The target was a nuclease from Rhodobacterales.

Target sequence: MIRAAALALCAAAPAAAQDVVCLGTAPNWSLRITGDTARLRTTREIDFDIPHRARAEGRDWPRALTLIGLRDSAVVVLDRLQCDAHPVTAHVLTQRGTTPILLTGCCEVVR

Starting minibinder sequence: QVAAVEIKFKFRKYKNPKEFLKRFQRQEKFLEAFLDALKKRRKYDDDDEDLKSLEEAIEEALKDYKQLQKLLKKEIKKRQ

Modelled complex:
Amino acid sequence: MIRAAALALCAAAPAAAQDVVCLGTAPNWSLRITGDTARLRTTREIDFDIPHRARAEGRDWPRALTLIGLRDSAVVVLDRLQCDAHPVTAHVLTQRGTTPILLTGCCEVVR
Amino acid sequence: QVAAVEIKFKFRKYKNPKEFLKRFQRQEKFLEAFLDALKKRRKYDDDDEDLKSLEEAIEEALKDYKQLQKLLKKEIKKRQ
């Protein structure tokens, strides 16, 4: 009984379903942001909640995300800036012990 | 705009908010150093509007970090 049903693509989920996947090199690292959670992979995998987000007033980009895990924290800054073949640039600011770590890389927004 | 009100709910699930407060304070210092480095780099790459926008987002994050630390301090006080 399914006819040439109109494709109501406008019913696509709101932006709340977006994932952001970021990658970097030297060393290899990855970050996956899903909703209000994130997973950072370097030599270890670290899970975070994202309890806070900031953006410039009146703009949708750049976005600064505060990542808090059980034993770790980070700030991720995402900007809609071309990064090689990808539309988004990421900077991950974190620390290991007392040593600051800055990871940079390129991201794509999925969904 | 203040997402700080929405954050207080999540702070209750952390068993050791004093440790998270320490991490935010250290992260704030590193974020300030990152911002300083960006400003020096932008001068080298002159006219880079992308770096300027990044600096502005970092400044907004630092502003929000002050609010987050206030909320964490309130939560720590409540648990005493």
């Amino acid at each position: 009984m399914i006819r040439a049903a109109a494709l109501a693509l406008c019913a696509a989920a709101p932006a709340a379903a977006q994932d952001v996947v970021c990658l970097g090199t030297a060393p290899n690292w990855s970050l996956r942001i899903t909703g209000d959670t994130a997973r950072l992979r370097t030599t270890r995998e670290i899970d975070f909640d994202i309890p806070h987000r900031a953006r410039a007033e009146g703009r949708d980009w750049p976005r600064a995300l505060t990542l808090i895990g059980l034993r770790d924290s980070a700030v991720v800054v995402l900007d809609r800036l071309q990064c090689d073949a990808h539309p988004v640039t990421a900077h991950v600011l974190t620390q290991r012990g007392t040593t600051p770590i800055l990871l940079t890389g390129c991201c794509e927004v999925v969904r | 705009q203040v997402a700080a009100v929405e954050i207080k709910f999540k702070f209750r699930k952390y068993k050791n908010p004093k440790e998270f407060l320490k991490r935010f304070q250290r992260q704030e210092k590193f974020l300030e150093a990152f911002l300083d480095a960006l400003k020096k780099r932008r001068k080298y790459d002159d006219d880079d509007e992308d770096l300027k926008s990044l600096e502005e987002a970092i400044e907004e994050a630092l502003k929000d970090y002050k609010q987050l630390q206030k909320l964490l301090k309130k939560e720590i006080k409540k648990r005493q």

All structures and outcomes described here were predicted by computation, and none was tested in the laboratory.

## Design 1: position 64

The first replacement was D to F at position 64, in the binder's third helix. The starting design, the initial baseline, could not be placed reliably on the target, so the aspartate had no assignable partners. Grafting on phenylalanine greatly improved the predicted grip, and this design became the baseline. F64 lay against target P51, H52 and T66, a patch that probably suited a nonpolar ring better than a charge that is costly to bury.

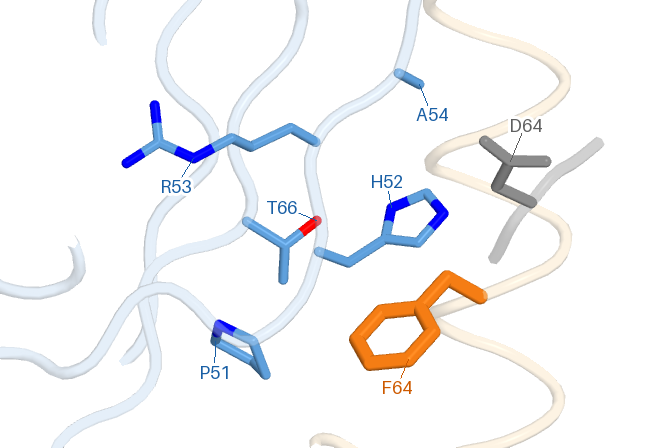
D (gray) to F (orange) at position 64, with target P51, H52, R53, A54 and T66 in blue. Throughout, dashed lines are the polar contacts of just the one model drawn; the description keeps to bonds found in a majority of the models.

## Design 2: position 31

L to F at position 31, in the second helix, enlarged a side chain resting on target V75. A large impairment was predicted, and leucine stayed. The ring reached target L93 as well as V75, but the binder lost contacts with target I68, G69 and R71 while its R23 made new ones. The extra bulk may have shifted the helix.

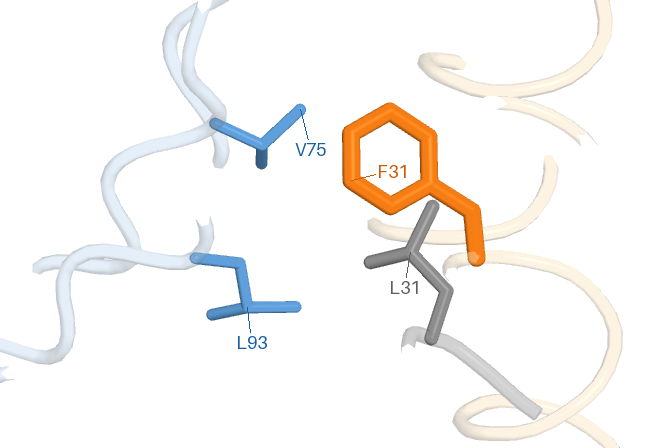
L to F at position 31, with target V75 and L93.

## Design 3: position 50

D to H at position 50, in the third helix, removed an aspartate that formed a salt bridge with target R59. Compared with the baseline, this binder showed a gain in predicted affinity and was carried forward. H50 hydrogen-bonded to target D79 and packed against D79 and L81. Binder E49 took over the bridge to R59, so the new contacts apparently came at little cost.

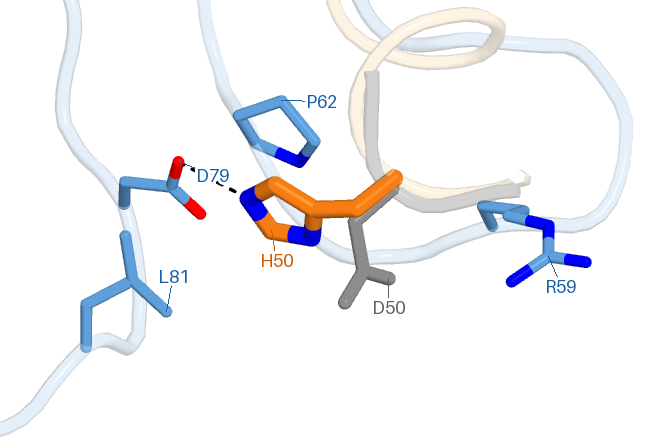
D to H at position 50, with target R59, P62, D79 and L81.

## Design 4: positions 20 and 26

The second helix received F to L at position 20 and R to E at position 26. F20 had touched target R71 and D72, while R26 had hydrogen-bonded to target Q95 and leaned on T98. Adding the pair loosened the modelled grip, and neither was kept. L20 only grazed target L70, E26 scarcely reached Q95, and binder Q27 lost its bond to Q95. Either shorter side chain could have been responsible.

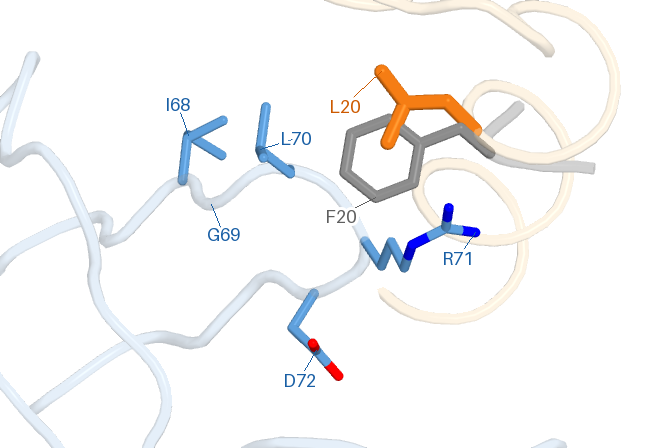
F to L at position 20, with target I68, G69, L70, R71 and D72.

## Design 5: position 50

H to V at position 50 exchanged the histidine that engaged target D79 and L81. The prediction was a severe impairment, so histidine remained. Valine merely brushed target P62 and D79. Short and without a side-chain hydrogen-bond donor, it was probably a poor partner for the carboxylate.

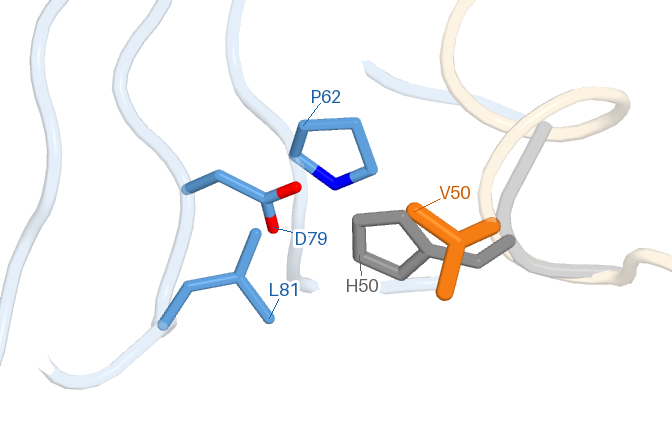
H to V at position 50, with target P62, D79 and L81.

## Design 6: position 7

I to E at position 7 put a charge where the first helix met target P51 and I68. Computed affinity was about that of the baseline, which was retained. Glutamate found no lasting partner, but binder F20 now reached target I68, perhaps compensating.

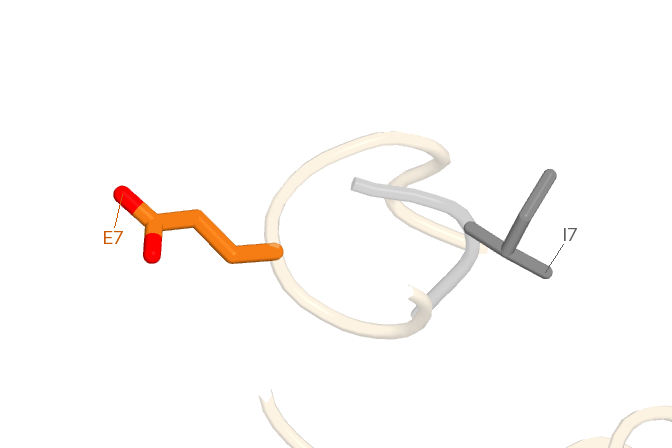
I to E at position 7, with the old binder superimposed on the new pose and no target residue near enough to draw.

## Design 7: position 57

A to Y at position 57, in the third helix, enlarged a residue that sat against target R55. Introducing tyrosine sharply weakened the predicted grip, and alanine stayed. The binder no longer had a dependable placement, suggesting that the ring did not fit where the helix approached the target closely.

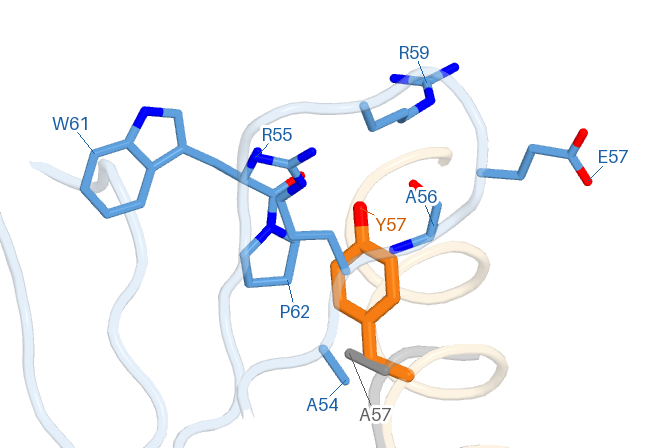
A to Y at position 57, overlaid on the earlier design's pose, with target residues including A54, R55, W61 and P62.

## Design 8: positions 23 and 26

R to K at position 23 accompanied R to T at position 26, both in the second helix. R23 had formed a salt bridge with target D72 and hydrogen bonds to the R71 backbone and, through its own backbone, to Q95. R26 had engaged target Q95 and T98. The pair was predicted to be a wash and was not adopted. Lysine, also positive, preserved the interactions of R23, while threonine packed against target Q95 and P100, plausibly offsetting its lost hydrogen bond.

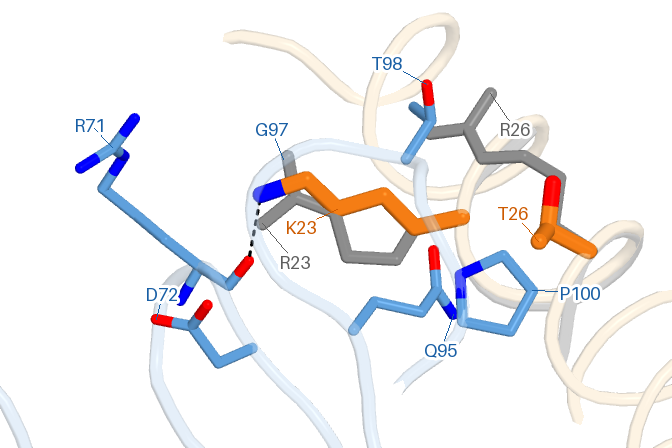
R to K at position 23 and R to T at position 26, with target R71, D72, Q95, T98 and P100.

## Design 9: position 31

L to Y at position 31 again exchanged the leucine on target V75. Relative to the baseline, the binder showed a large loss of predicted affinity and was set aside. Like phenylalanine, tyrosine touched target V75 and L93, while binder Y14 and F20 lost contacts with the target loop from G69 to D72. The shared pattern pointed to ring bulk as the likely cause.

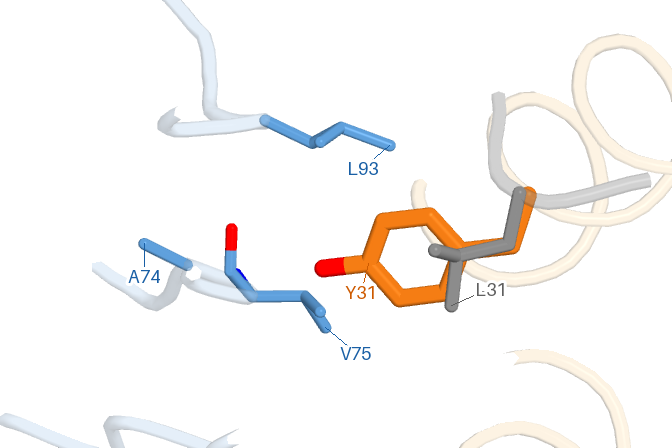
L to Y at position 31, with target A74, V75 and L93.

## Design 10: positions 26 and 54

R to K at position 26 came with L to Q at position 54, in the third helix. R26 had contacted target Q95 and T98, and L54 had rested on target P62. Grafting both onto the baseline greatly loosened the modelled grip, so they were dropped. K26 kept only T98, while Q54 kept P62 and hydrogen-bonded to target D79. Burying a polar amide or losing bonds to Q95 may have hurt, but the two effects could not be separated.

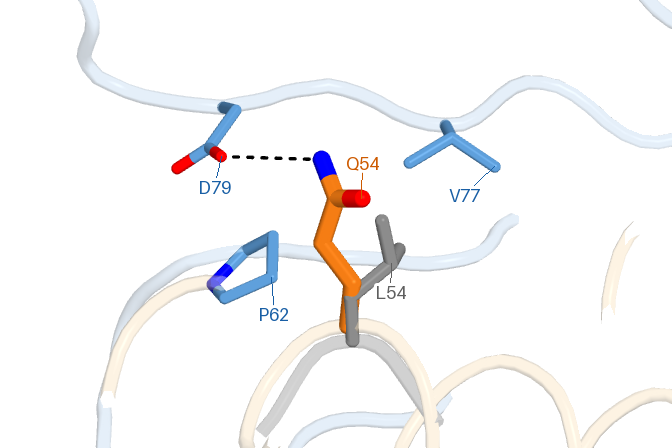
L to Q at position 54, with target P62, V77 and D79.

## Design 11: position 34

F to Y at position 34 added a hydroxyl to a second-helix ring lying on target L93. An improvement was predicted, and this became the baseline. Y34 retained L93, extended to target V77 and H91, and hydrogen-bonded to H91. Tyrosine seemed to suit a nonpolar patch with a polar partner at its edge.

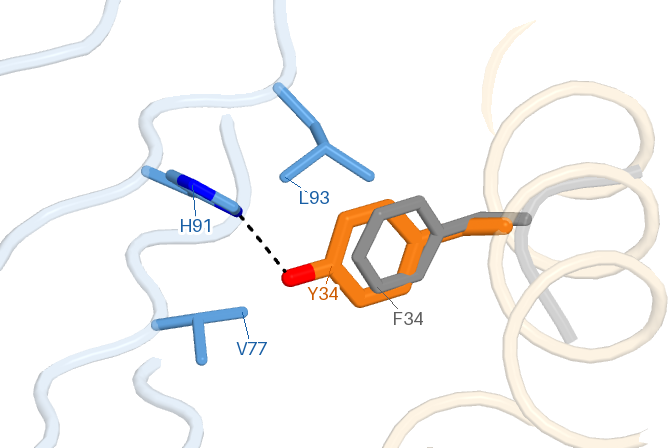
F to Y at position 34, with target V77, H91 and L93.

## Design 12: positions 14 and 23

Y to V at position 14, in a binder loop, was paired with R to N at position 23. Y14 had touched target L70 and bonded to the G69 backbone, while R23 had engaged target D72 and Q95. Against the baseline, the binder gained predicted affinity, and both replacements were kept. V14 held on to L70 alone. N23 gave up the D72 salt bridge for side-chain hydrogen bonds to target S73 and Q95, and binder F20 reached target I68. The smaller residues may have allowed closer seating, though neither could be credited individually.

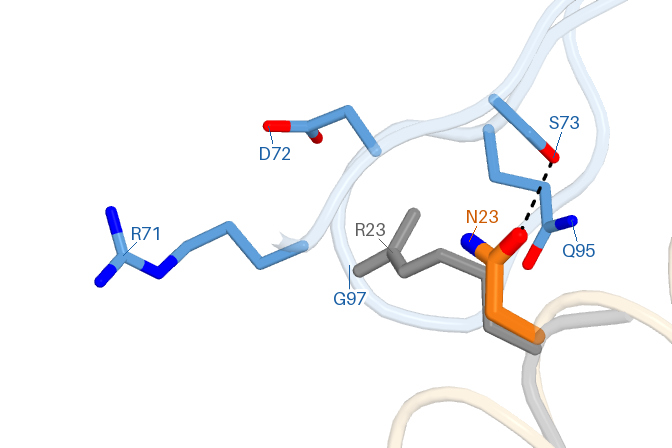
R to N at position 23, with target R71, D72, S73 and Q95.

## Design 13: position 57

A to R at position 57 lengthened the small residue beside target R55. Installing arginine greatly weakened the expected grip, and the baseline stood. It spread over target A54, R55, A56, P62 and R63 and bonded to the R59 and P62 backbones, while binder Y34 lost its bond to target H91. As with tyrosine here, crowding was a likely cause, perhaps compounded by the nearby target arginines.

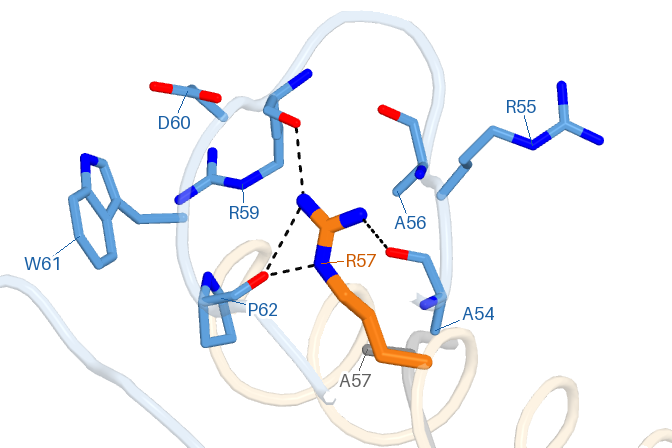
A to R at position 57, with target A54, R55, A56, R59 and P62.

## Design 14: position 26

R to H at position 26 exchanged the arginine contacting target Q95 and T98. The predicted result was a wash, and arginine stayed. Histidine kept only T98, and binder N23 and Y34 lost hydrogen bonds to target Q95 and H91, respectively. The contacts did not explain why these losses were tolerated.

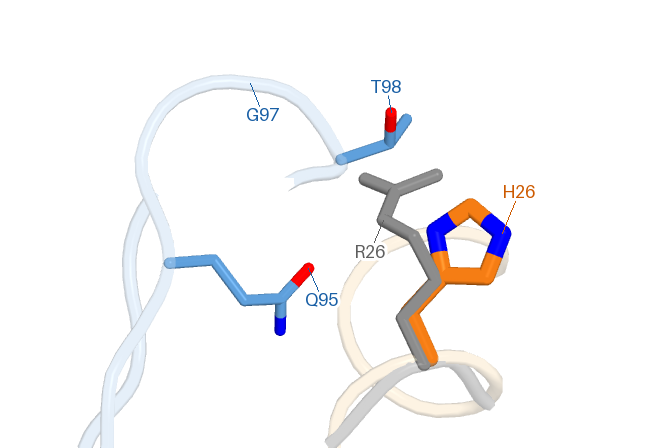
R to H at position 26, with target Q95, G97 and T98.

## Design 15: positions 30 and 65

F to Q at position 30, in the second helix, was combined with Y to N at position 65, in the third. F30 had covered target L93, P100, I101 and L102, while Y65 had lain on target T66, S73 and V75, hydrogen-bonding to S73. Predicted affinity was essentially unchanged from the baseline, and the pair was not retained. N65 made no persistent contact, but Q30 still touched L93 and P100 and bonded to the backbones of target T94 and I101, possibly making up for the lost packing.

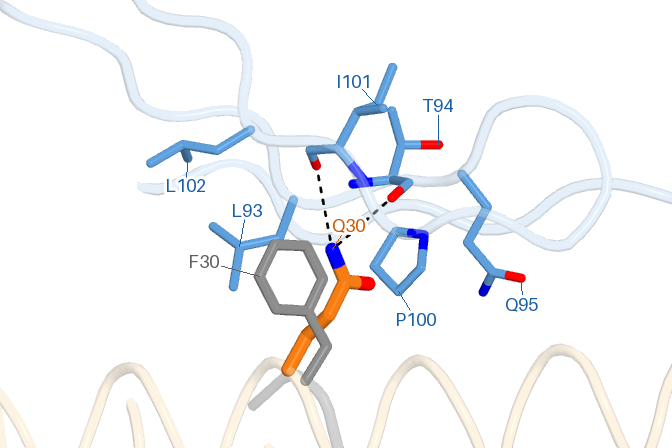
F to Q at position 30, with target L93, T94, P100, I101 and L102.

## Design 16: position 2

V to K at position 2 altered a loop residue near the binder's amino terminus that touched target P51. Grafting on lysine left the modelled grip about the same, and valine stayed. Lysine did not settle on the target, suggesting that this peripheral contact mattered little.

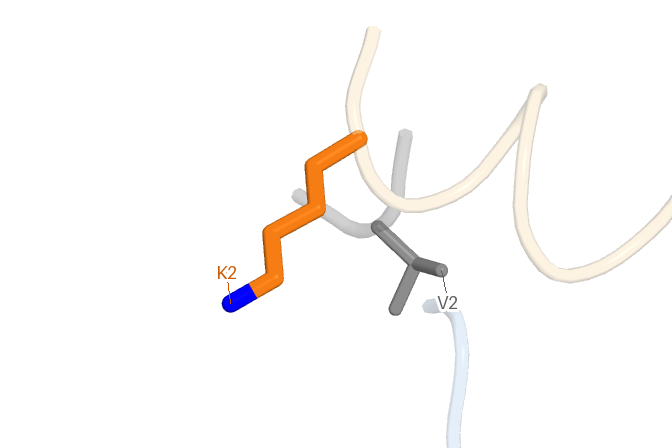
V to K at position 2, with the old binder superimposed on the new pose and no target residue within drawing range.

## What the predictions favored

The best design was design 12, predicted to bind far better than the start. It carried D to F at position 64, D to H at position 50, F to Y at position 34, Y to V at position 14 and R to N at position 23.

Final sequence: QVAAVEIKFKFRKVKNPKEFLKNFQRQEKFLEAYLDALKKRRKYDDDDEHLKSLEEAIEEALKFYKQLQKLLKKEIKKRQ

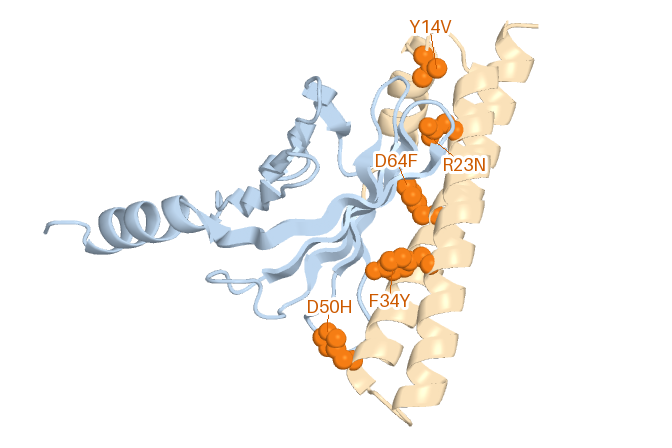
The final complex, with the target pale blue, the binder pale orange and the replaced side chains as orange spheres.

The predictions favored an interface carried mainly by the binder's second and third helices. Its packing came from an aromatic ring at position 64 against target P51, H52 and T66, tyrosine at 34 beside target H91 and L93, and leucine at 31 on target V75. Its favored polar residues were histidine at 50, facing target D79, and asparagine at 23, facing target S73 and Q95, although the latter was assessed only with valine at 14. Phenylalanine at 20 and leucine at 54 also seemed worth preserving, on the evidence of paired replacements.

Binder positions 2, 7 and 26 tolerated some change, as did 30 and 65 together. The predictions most clearly disfavored valine at 50, aromatic rings at 31 and large side chains in place of alanine at 57, even when the added bulk touched more of the target.